How do you cover a greasy patch on a protein when it is ringed by charges? The target here, a four helix bundle protein from the bacterial candidate phyla, offers exposed leucine, isoleucine and phenylalanine side chains set among acids and bases. Our 78-residue minibinder has to deal with both kinds of chemistry using two helices.

The target sequence: MSNQIQNPNDSKGEPLVPYGASKKRYDLGERTAKFGEEIIEFCQSLPNMLVNRPLINQLVRAGTSIGANYMEADGAESKKDFQHKISIAKKESKETMHWLRMVAKANPAKQEKCRTLWKEAHEFTLIFSSILKKKK

The starting binder: GKTRLEILRDKLDIFYDAIKDMRREIEELEEEMRRNGANEETEEELEQMKRAEADLWADFFHFLQAYINELLEELKRQ

A model of the two together, with the target as the first chain:
């Protein structure tokens, strides 16, 4: 059975396949927003330990800022502003990777989830790096 | 200032250049894997780059749709 992501049969006449069940949104705005939601959920799952409080504060801020800055870039009305917001989103993606490493150290039982989130943030850095590369 | 069409055109150009860059990096990694052999790390990196390319294409098409819609609106105003 093929599990490939399908071309959306997103006619507005609505195919029988439930929207989203076999179609994946590849919109960066949606993907970074969902990542921010996952970061929030993950942080809510962390043990209520004193060491976790500053880590959660940093991880939530950085992780949710990726999508916030991407959405600002999406609405930018100049190329300079667009690229500036993408550069901030990249910076926040790298910072998120750092805080996930710190949380993984403080919470060994959560290492697998940290690794999954870390890989997603890393993909954002790849995407944003490609967007920011200059041509001569 | 720039028109909305010009801004969307700039975004399309940026994403297309990003796609070309990602394609080049993918091809370079694929060639390295052929030359030196693949392993779990290089296969994971390749998969991440391919997912990144798909995201760049998706956003390119979203901006292309916006460009076409804006172009049609401009034609209606003429």

Every structure and change in binding here is computed, not measured.

At the start, the binder's first helix lies across target Phe82 and Ile131, while its second runs from target Glu123 and Ile127 toward Tyr70 and Asp74. Each mutant is built on the best design so far, the incumbent, and compared with it. Swaps always refer to the binder.

## Mutant 1: K11D + D21Q + A54S

With K11D + D21Q + A54S, the binder is predicted to bind worse, so the starting design stays. Binder Lys11 normally hydrogen-bonds to the backbone of target Asp74 and Ala76, and binder Asp21 pairs with target Lys133. Position 54 has no steady partner. The mutant cannot be placed reliably, so blaming those polar links is only an inference.

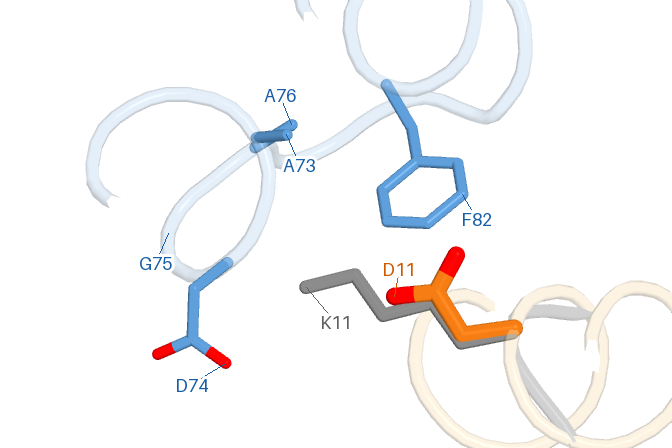
K11D laid onto the earlier pose, with the old side chain gray, the new one orange, and target Ala73, Asp74, Gly75, Ala76 and Phe82 blue. These views use one predicted model apiece and draw its polar contacts as dashes; the text counts only contacts that most of the models share.

## Mutant 2: H62R

Upon H62R, the complex is predicted to form more readily, and this mutant becomes the incumbent. On the binder's second helix, His62 only grazes target Asp27, whereas Arg62 makes a salt bridge with target Asp74. Arginine is longer and dependably positive, which probably suits this acidic corner.

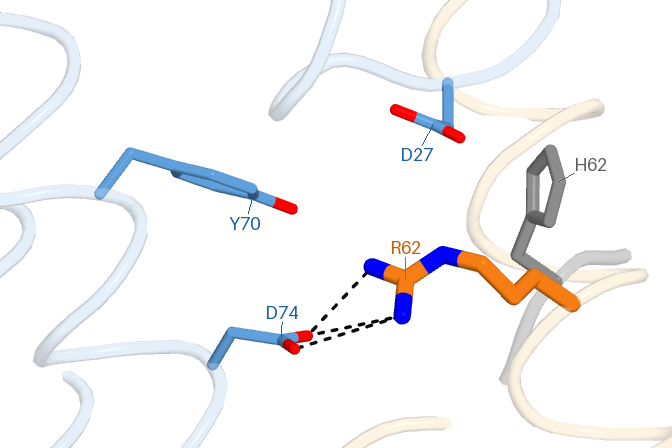
H62R with target Asp27, Tyr70 and Asp74.

## Mutant 3: K11N + L56G + F63Y

K11N + L56G + F63Y destabilizes the modelled complex and is dropped. Binder Asn11 still touches target Phe82 but loses lysine's backbone hydrogen bond. Glycine at 56 gives up nearly all of leucine's packing against target Ile127 and Ile131, and is a poor helix former too. Binder Tyr63 gains a hydrogen bond to target Asp74, apparently too little to compensate.

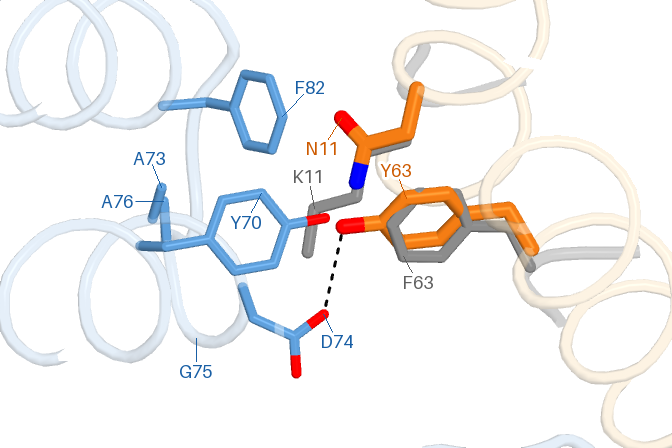
K11N and F63Y with target residues including Tyr70, Asp74 and Phe82.

## Mutant 4: R62E

Grafting R62E onto the incumbent loosens its predicted grip, so arginine stays. The salt bridge from position 62 to target Asp74 disappears, and glutamate finds no lasting partner. Binder Lys11 now pairs with that aspartate without rescuing the design. This supports the idea that position 62 benefits from a positive charge.

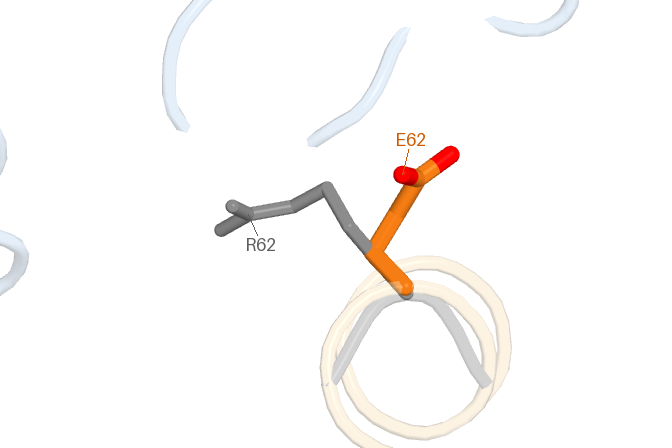
R62E, with the old binder laid onto the new pose and no target residue near enough to draw.

## Mutant 5: Q48W + R62S

If Q48W + R62S is made, the binder is expected to bind far worse, and the incumbent stands. Binder Gln48 hydrogen-bonds to target His122 and the backbone of Lys119, while tryptophan instead leans on target Glu123 and Leu126. Serine at 62 abandons the bridge to target Asp74, and the binder shifts. That lost bridge is a likely contributor, though the swaps are not separated here.

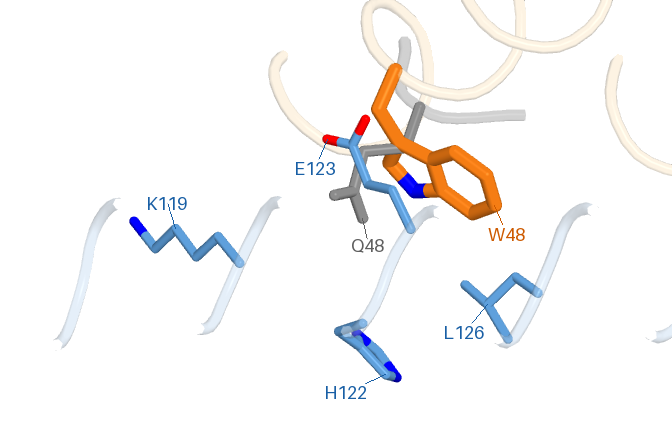
Q48W with target Lys119, His122, Glu123 and Leu126.

## Mutant 6: K11M + Q48W + A58V

Upon K11M + Q48W + A58V, the modelled complex forms about as readily, and the swaps are not kept. Binder Met11 trades a backbone hydrogen bond for packing against target Ala76, while retaining Phe82. Valine at 58 meets target Arg25 and Asp27 instead of Tyr26. Binder Trp48 rests against target His122 and hydrogen-bonds to Glu123, so tryptophan can be tolerated there, at least in this company and with binder Arg62 intact.

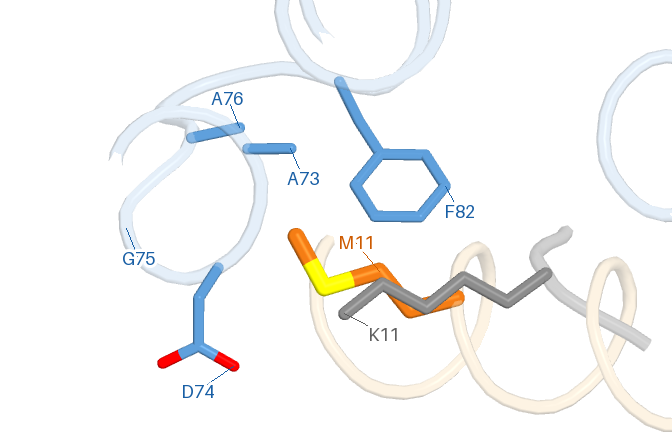
K11M with target residues including Asp74, Ala76 and Phe82.

## Mutant 7: A18M + M22Y + A58W

A18M + M22Y + A58W is predicted to destabilize the complex severely and is discarded. In the incumbent, position 18 sits against target Ser130 and Ile131, position 22 against target Leu126, and position 58 against target Tyr26. All three swaps add bulk where the proteins already meet. Crowding is plausible, but there is no trustworthy pose to confirm it.

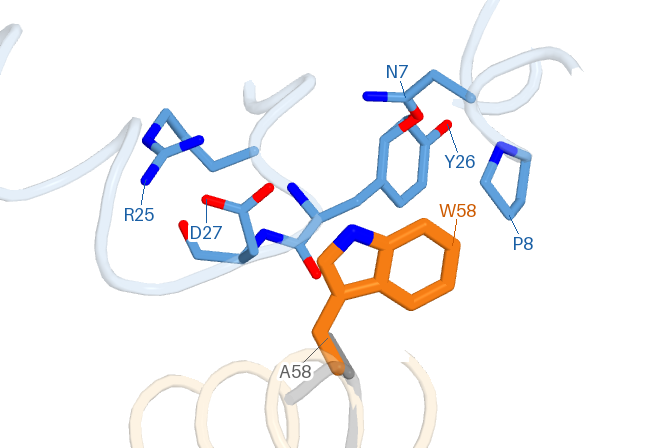
A58W laid onto the earlier pose, with target Asn7, Pro8, Arg25, Tyr26 and Asp27.

## Mutant 8: R51I

Putting R51I into the incumbent greatly loosens its predicted grip, so arginine is retained. Binder Arg51 lies against target Glu123 and forms a salt bridge with it, despite the like charge of target Arg31 nearby. Isoleucine cannot make that bridge, and no convincing arrangement of the complex emerges. As this is a lone swap, the charge pair looks like an anchor.

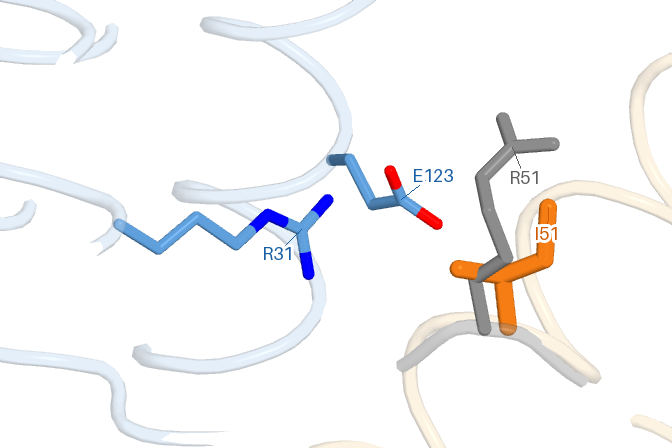
R51I with target Arg31 and Glu123.

## Mutant 9: K11I

With K11I, the binder is predicted to bind better, giving a new incumbent. Isoleucine keeps the contact with target Phe82, and a nonpolar side chain probably suits that ring better than lysine does. The lost hydrogen bond to the backbone of target Asp74 is taken over by binder Arg4. Binder Ile7 and Asp10 also gain contacts with target Ser78 and Lys79, respectively.

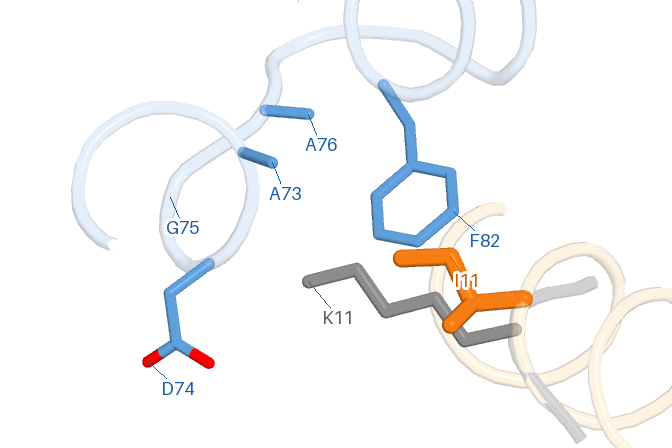
K11I with target residues including Asp74, Ala76 and Phe82.

## Mutant 10: K2E + I7T

Upon K2E + I7T, the complex is expected to form more readily, and both swaps carry forward. Binder Lys2, in the opening loop, has no steady partner, but glutamate there touches target Ser78 and hydrogen-bonds to the backbone of Lys79. Threonine at 7 preserves packing with target Glu77 and Ser78 and adds a hydrogen bond to the Glu77 backbone. The pose shifts, and either swap may help by satisfying exposed backbone groups.

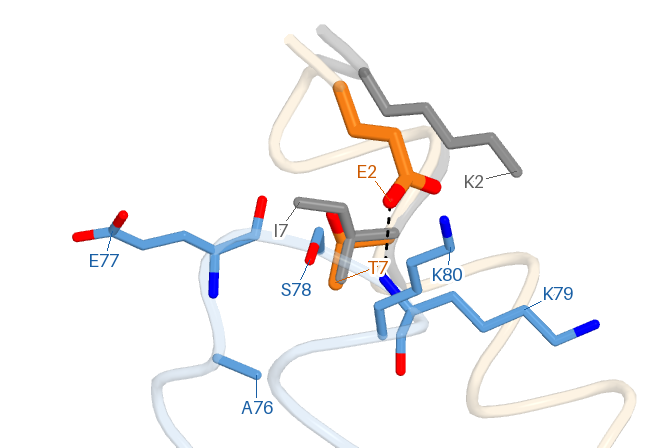
I7T and K2E with target Ala76 through Lys80, the old binder laid onto the new pose.

## Mutant 11: A54G

A54G leaves the complex's predicted stability about unchanged, and alanine stays. Removing the methyl group weakens a contact with target Arg25, while binder Asp55 gains packing against target Arg31. The methyl seems to contribute little overall.

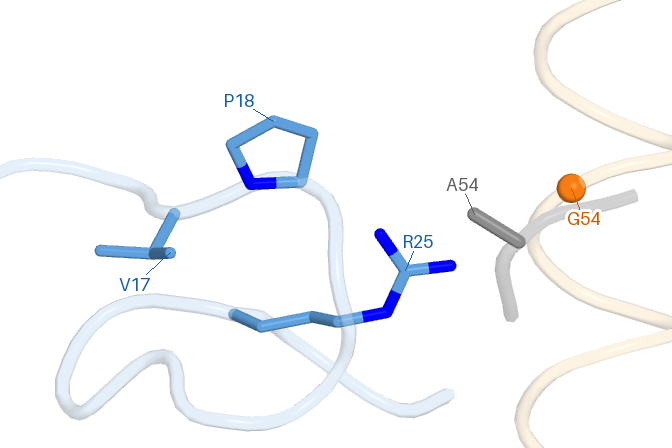
A54G with target Val17, Pro18 and Arg25.

## Mutant 12: I14Q + A54D

Grafting on I14Q + A54D loosens the modelled grip, and neither swap is kept. Binder Ile14 nestles among target Lys79, Phe82, Gln83 and Ile131. In a shifted pose, glutamine retains packing only with Phe82 and Gln83, though it hydrogen-bonds to the backbone of target Ile131. Binder Asp54 gains a salt bridge with target Arg25. These new polar links may not repay the lost nonpolar packing.

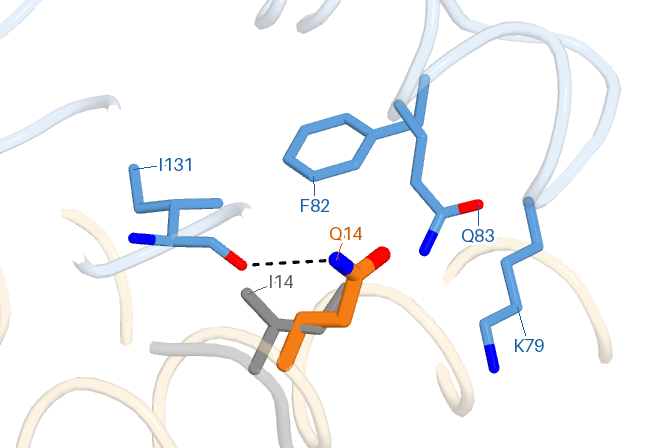
I14Q with target Lys79, Phe82, Gln83 and Ile131.

## Mutant 13: I14L + R23M + E53Q

If I14L + R23M + E53Q is made, the binder is predicted to bind about equally well, so the incumbent holds. Leucine at 14 keeps isoleucine's partners except target Ile131, and as the pose adjusts, binder Leu56 picks up target Ile127. Positions 23 and 53 make no lasting contact before or after. A similar hydrophobic side chain appears acceptable at 14.

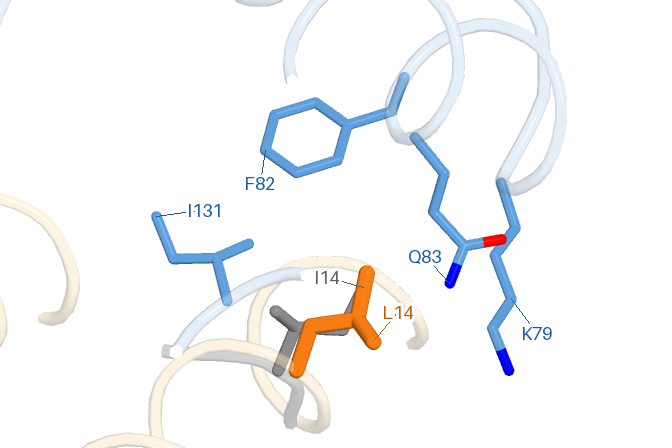
I14L with target Lys79, Phe82, Gln83 and Ile131.

## Mutant 14: E2S + L56K + W57F

Upon E2S + L56K + W57F, the complex is predicted to form far less readily, and the mutant is set aside. It replaces binder Glu2, which holds target Ser78 and Lys79, and puts a charge where binder Leu56 meets target Ile131. Binder Trp57 has no steady target contact to lose. Burying lysine could be costly, but without a reliable pose the cause remains open.

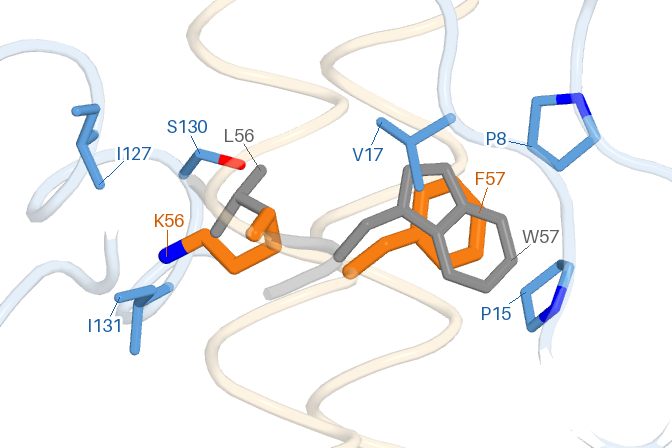
L56K and W57F laid onto the earlier pose, with target residues including Ile127, Ser130 and Ile131.

## Mutant 15: D17S + M22K + R62E

D17S + M22K + R62E strongly destabilizes the computed complex and is rejected. Position 17 loses its salt bridge to target Lys135, and position 22 its faint touch on target Ser130. The binder docks differently, with its Glu62 beside target Pro54 instead of Asp27 and Asp74. Removing salt bridges from both helices may be what unseats it.

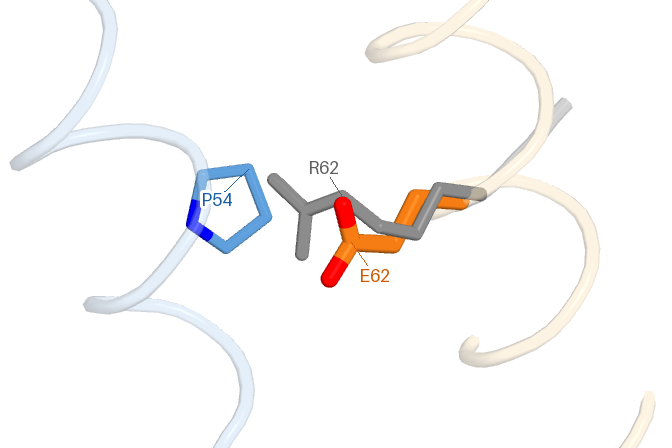
R62E with target Pro54, the old binder laid onto the new pose.

## Mutant 16: Q48L + A52V + D55S

Adding Q48L + A52V + D55S improves the predicted grip, and all three join the incumbent. Binder Leu48 keeps glutamine's contacts with target Glu123 and Leu126, while binder Val52 offers target Ile127 a larger nonpolar side chain. Serine at 55 exchanges a salt bridge with target Arg31 for a hydrogen bond and lets go of target Leu28. The pose shifts. A less polar face may fit this stretch better, but no single swap can claim the gain.

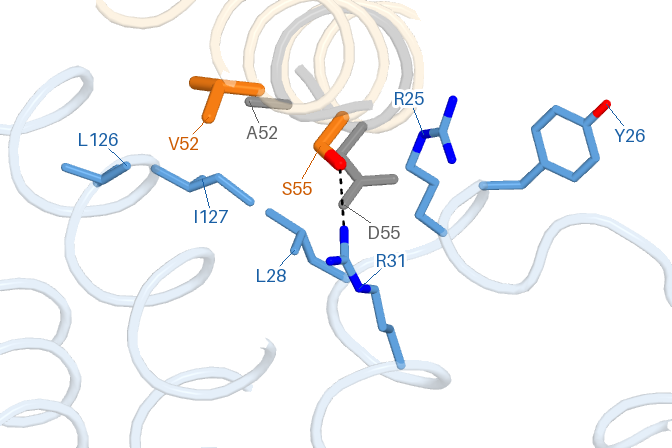
D55S and A52V with target residues including Leu28, Arg31, Leu126 and Ile127.

## Mutant 17: Y16W + D59E

With Y16W + D59E, the binder is expected to bind about as well, and the incumbent remains. Neither aromatic side chain at 16 steadily engages the target. Glutamate at 59 preserves aspartate's hydrogen bonds to target Tyr70 and the Leu28 backbone, and still sits near the like charge of target Asp27. Its added packing against Tyr70 brings no clear benefit.

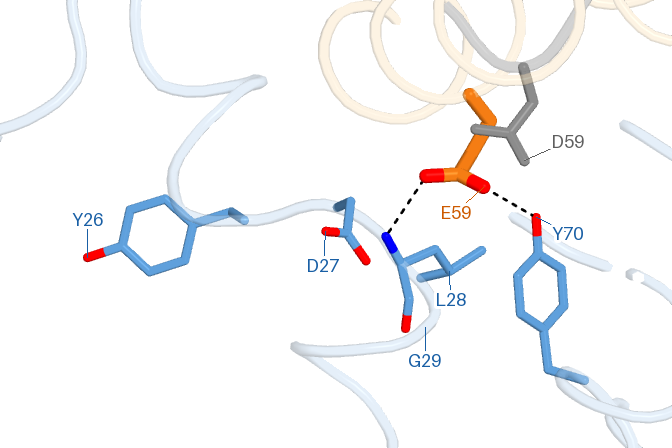
D59E with target Tyr26, Asp27, Leu28, Gly29 and Tyr70.

## The resulting design

The best design overall is mutant 16, which carries K2E + I7T + K11I + Q48L + A52V + D55S + H62R. It is predicted to bind far better than the start, and its interface is modelled with confidence.

Its sequence: GETRLETLRDILDIFYDAIKDMRREIEELEEEMRRNGANEETEEELELMKRVEASLWADFFRFLQAYINELLEELKRQ

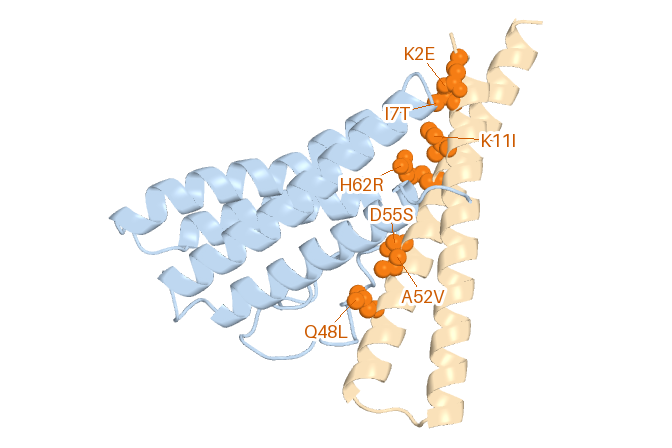
The final complex, with the target pale blue, the binder pale orange, and side chains that differ from the start as orange spheres.

## What this target wants

The predictions favor a nonpolar center. Binder Ile11, Ile14 and Phe15 gather around target Phe82, while binder Leu48, Val52 and Leu56 follow target Leu126, Ile127 and Ile131. Of these, only isoleucine at 11 is shown to help on its own, and leucine appears tolerable at 14.

Around that center, they favor well-placed polar groups. The clearest are arginines at binder positions 51 and 62, the first facing target Glu123 and the second target Asp27 and Asp74. Binder Glu2 and Thr7, favored as a pair, hydrogen-bond to the target backbone at Lys79 and Glu77. Serine at 55 partners target Arg31, and either acid at 59 can reach target Tyr70 and the Leu28 backbone.

The predictions argue most directly against giving up either arginine. With less certainty, because the swaps come in groups, they also discourage glycine or lysine at 56, aspartate or asparagine at 11, glutamine at 14, and adding bulk at 18, 22 and 58 together.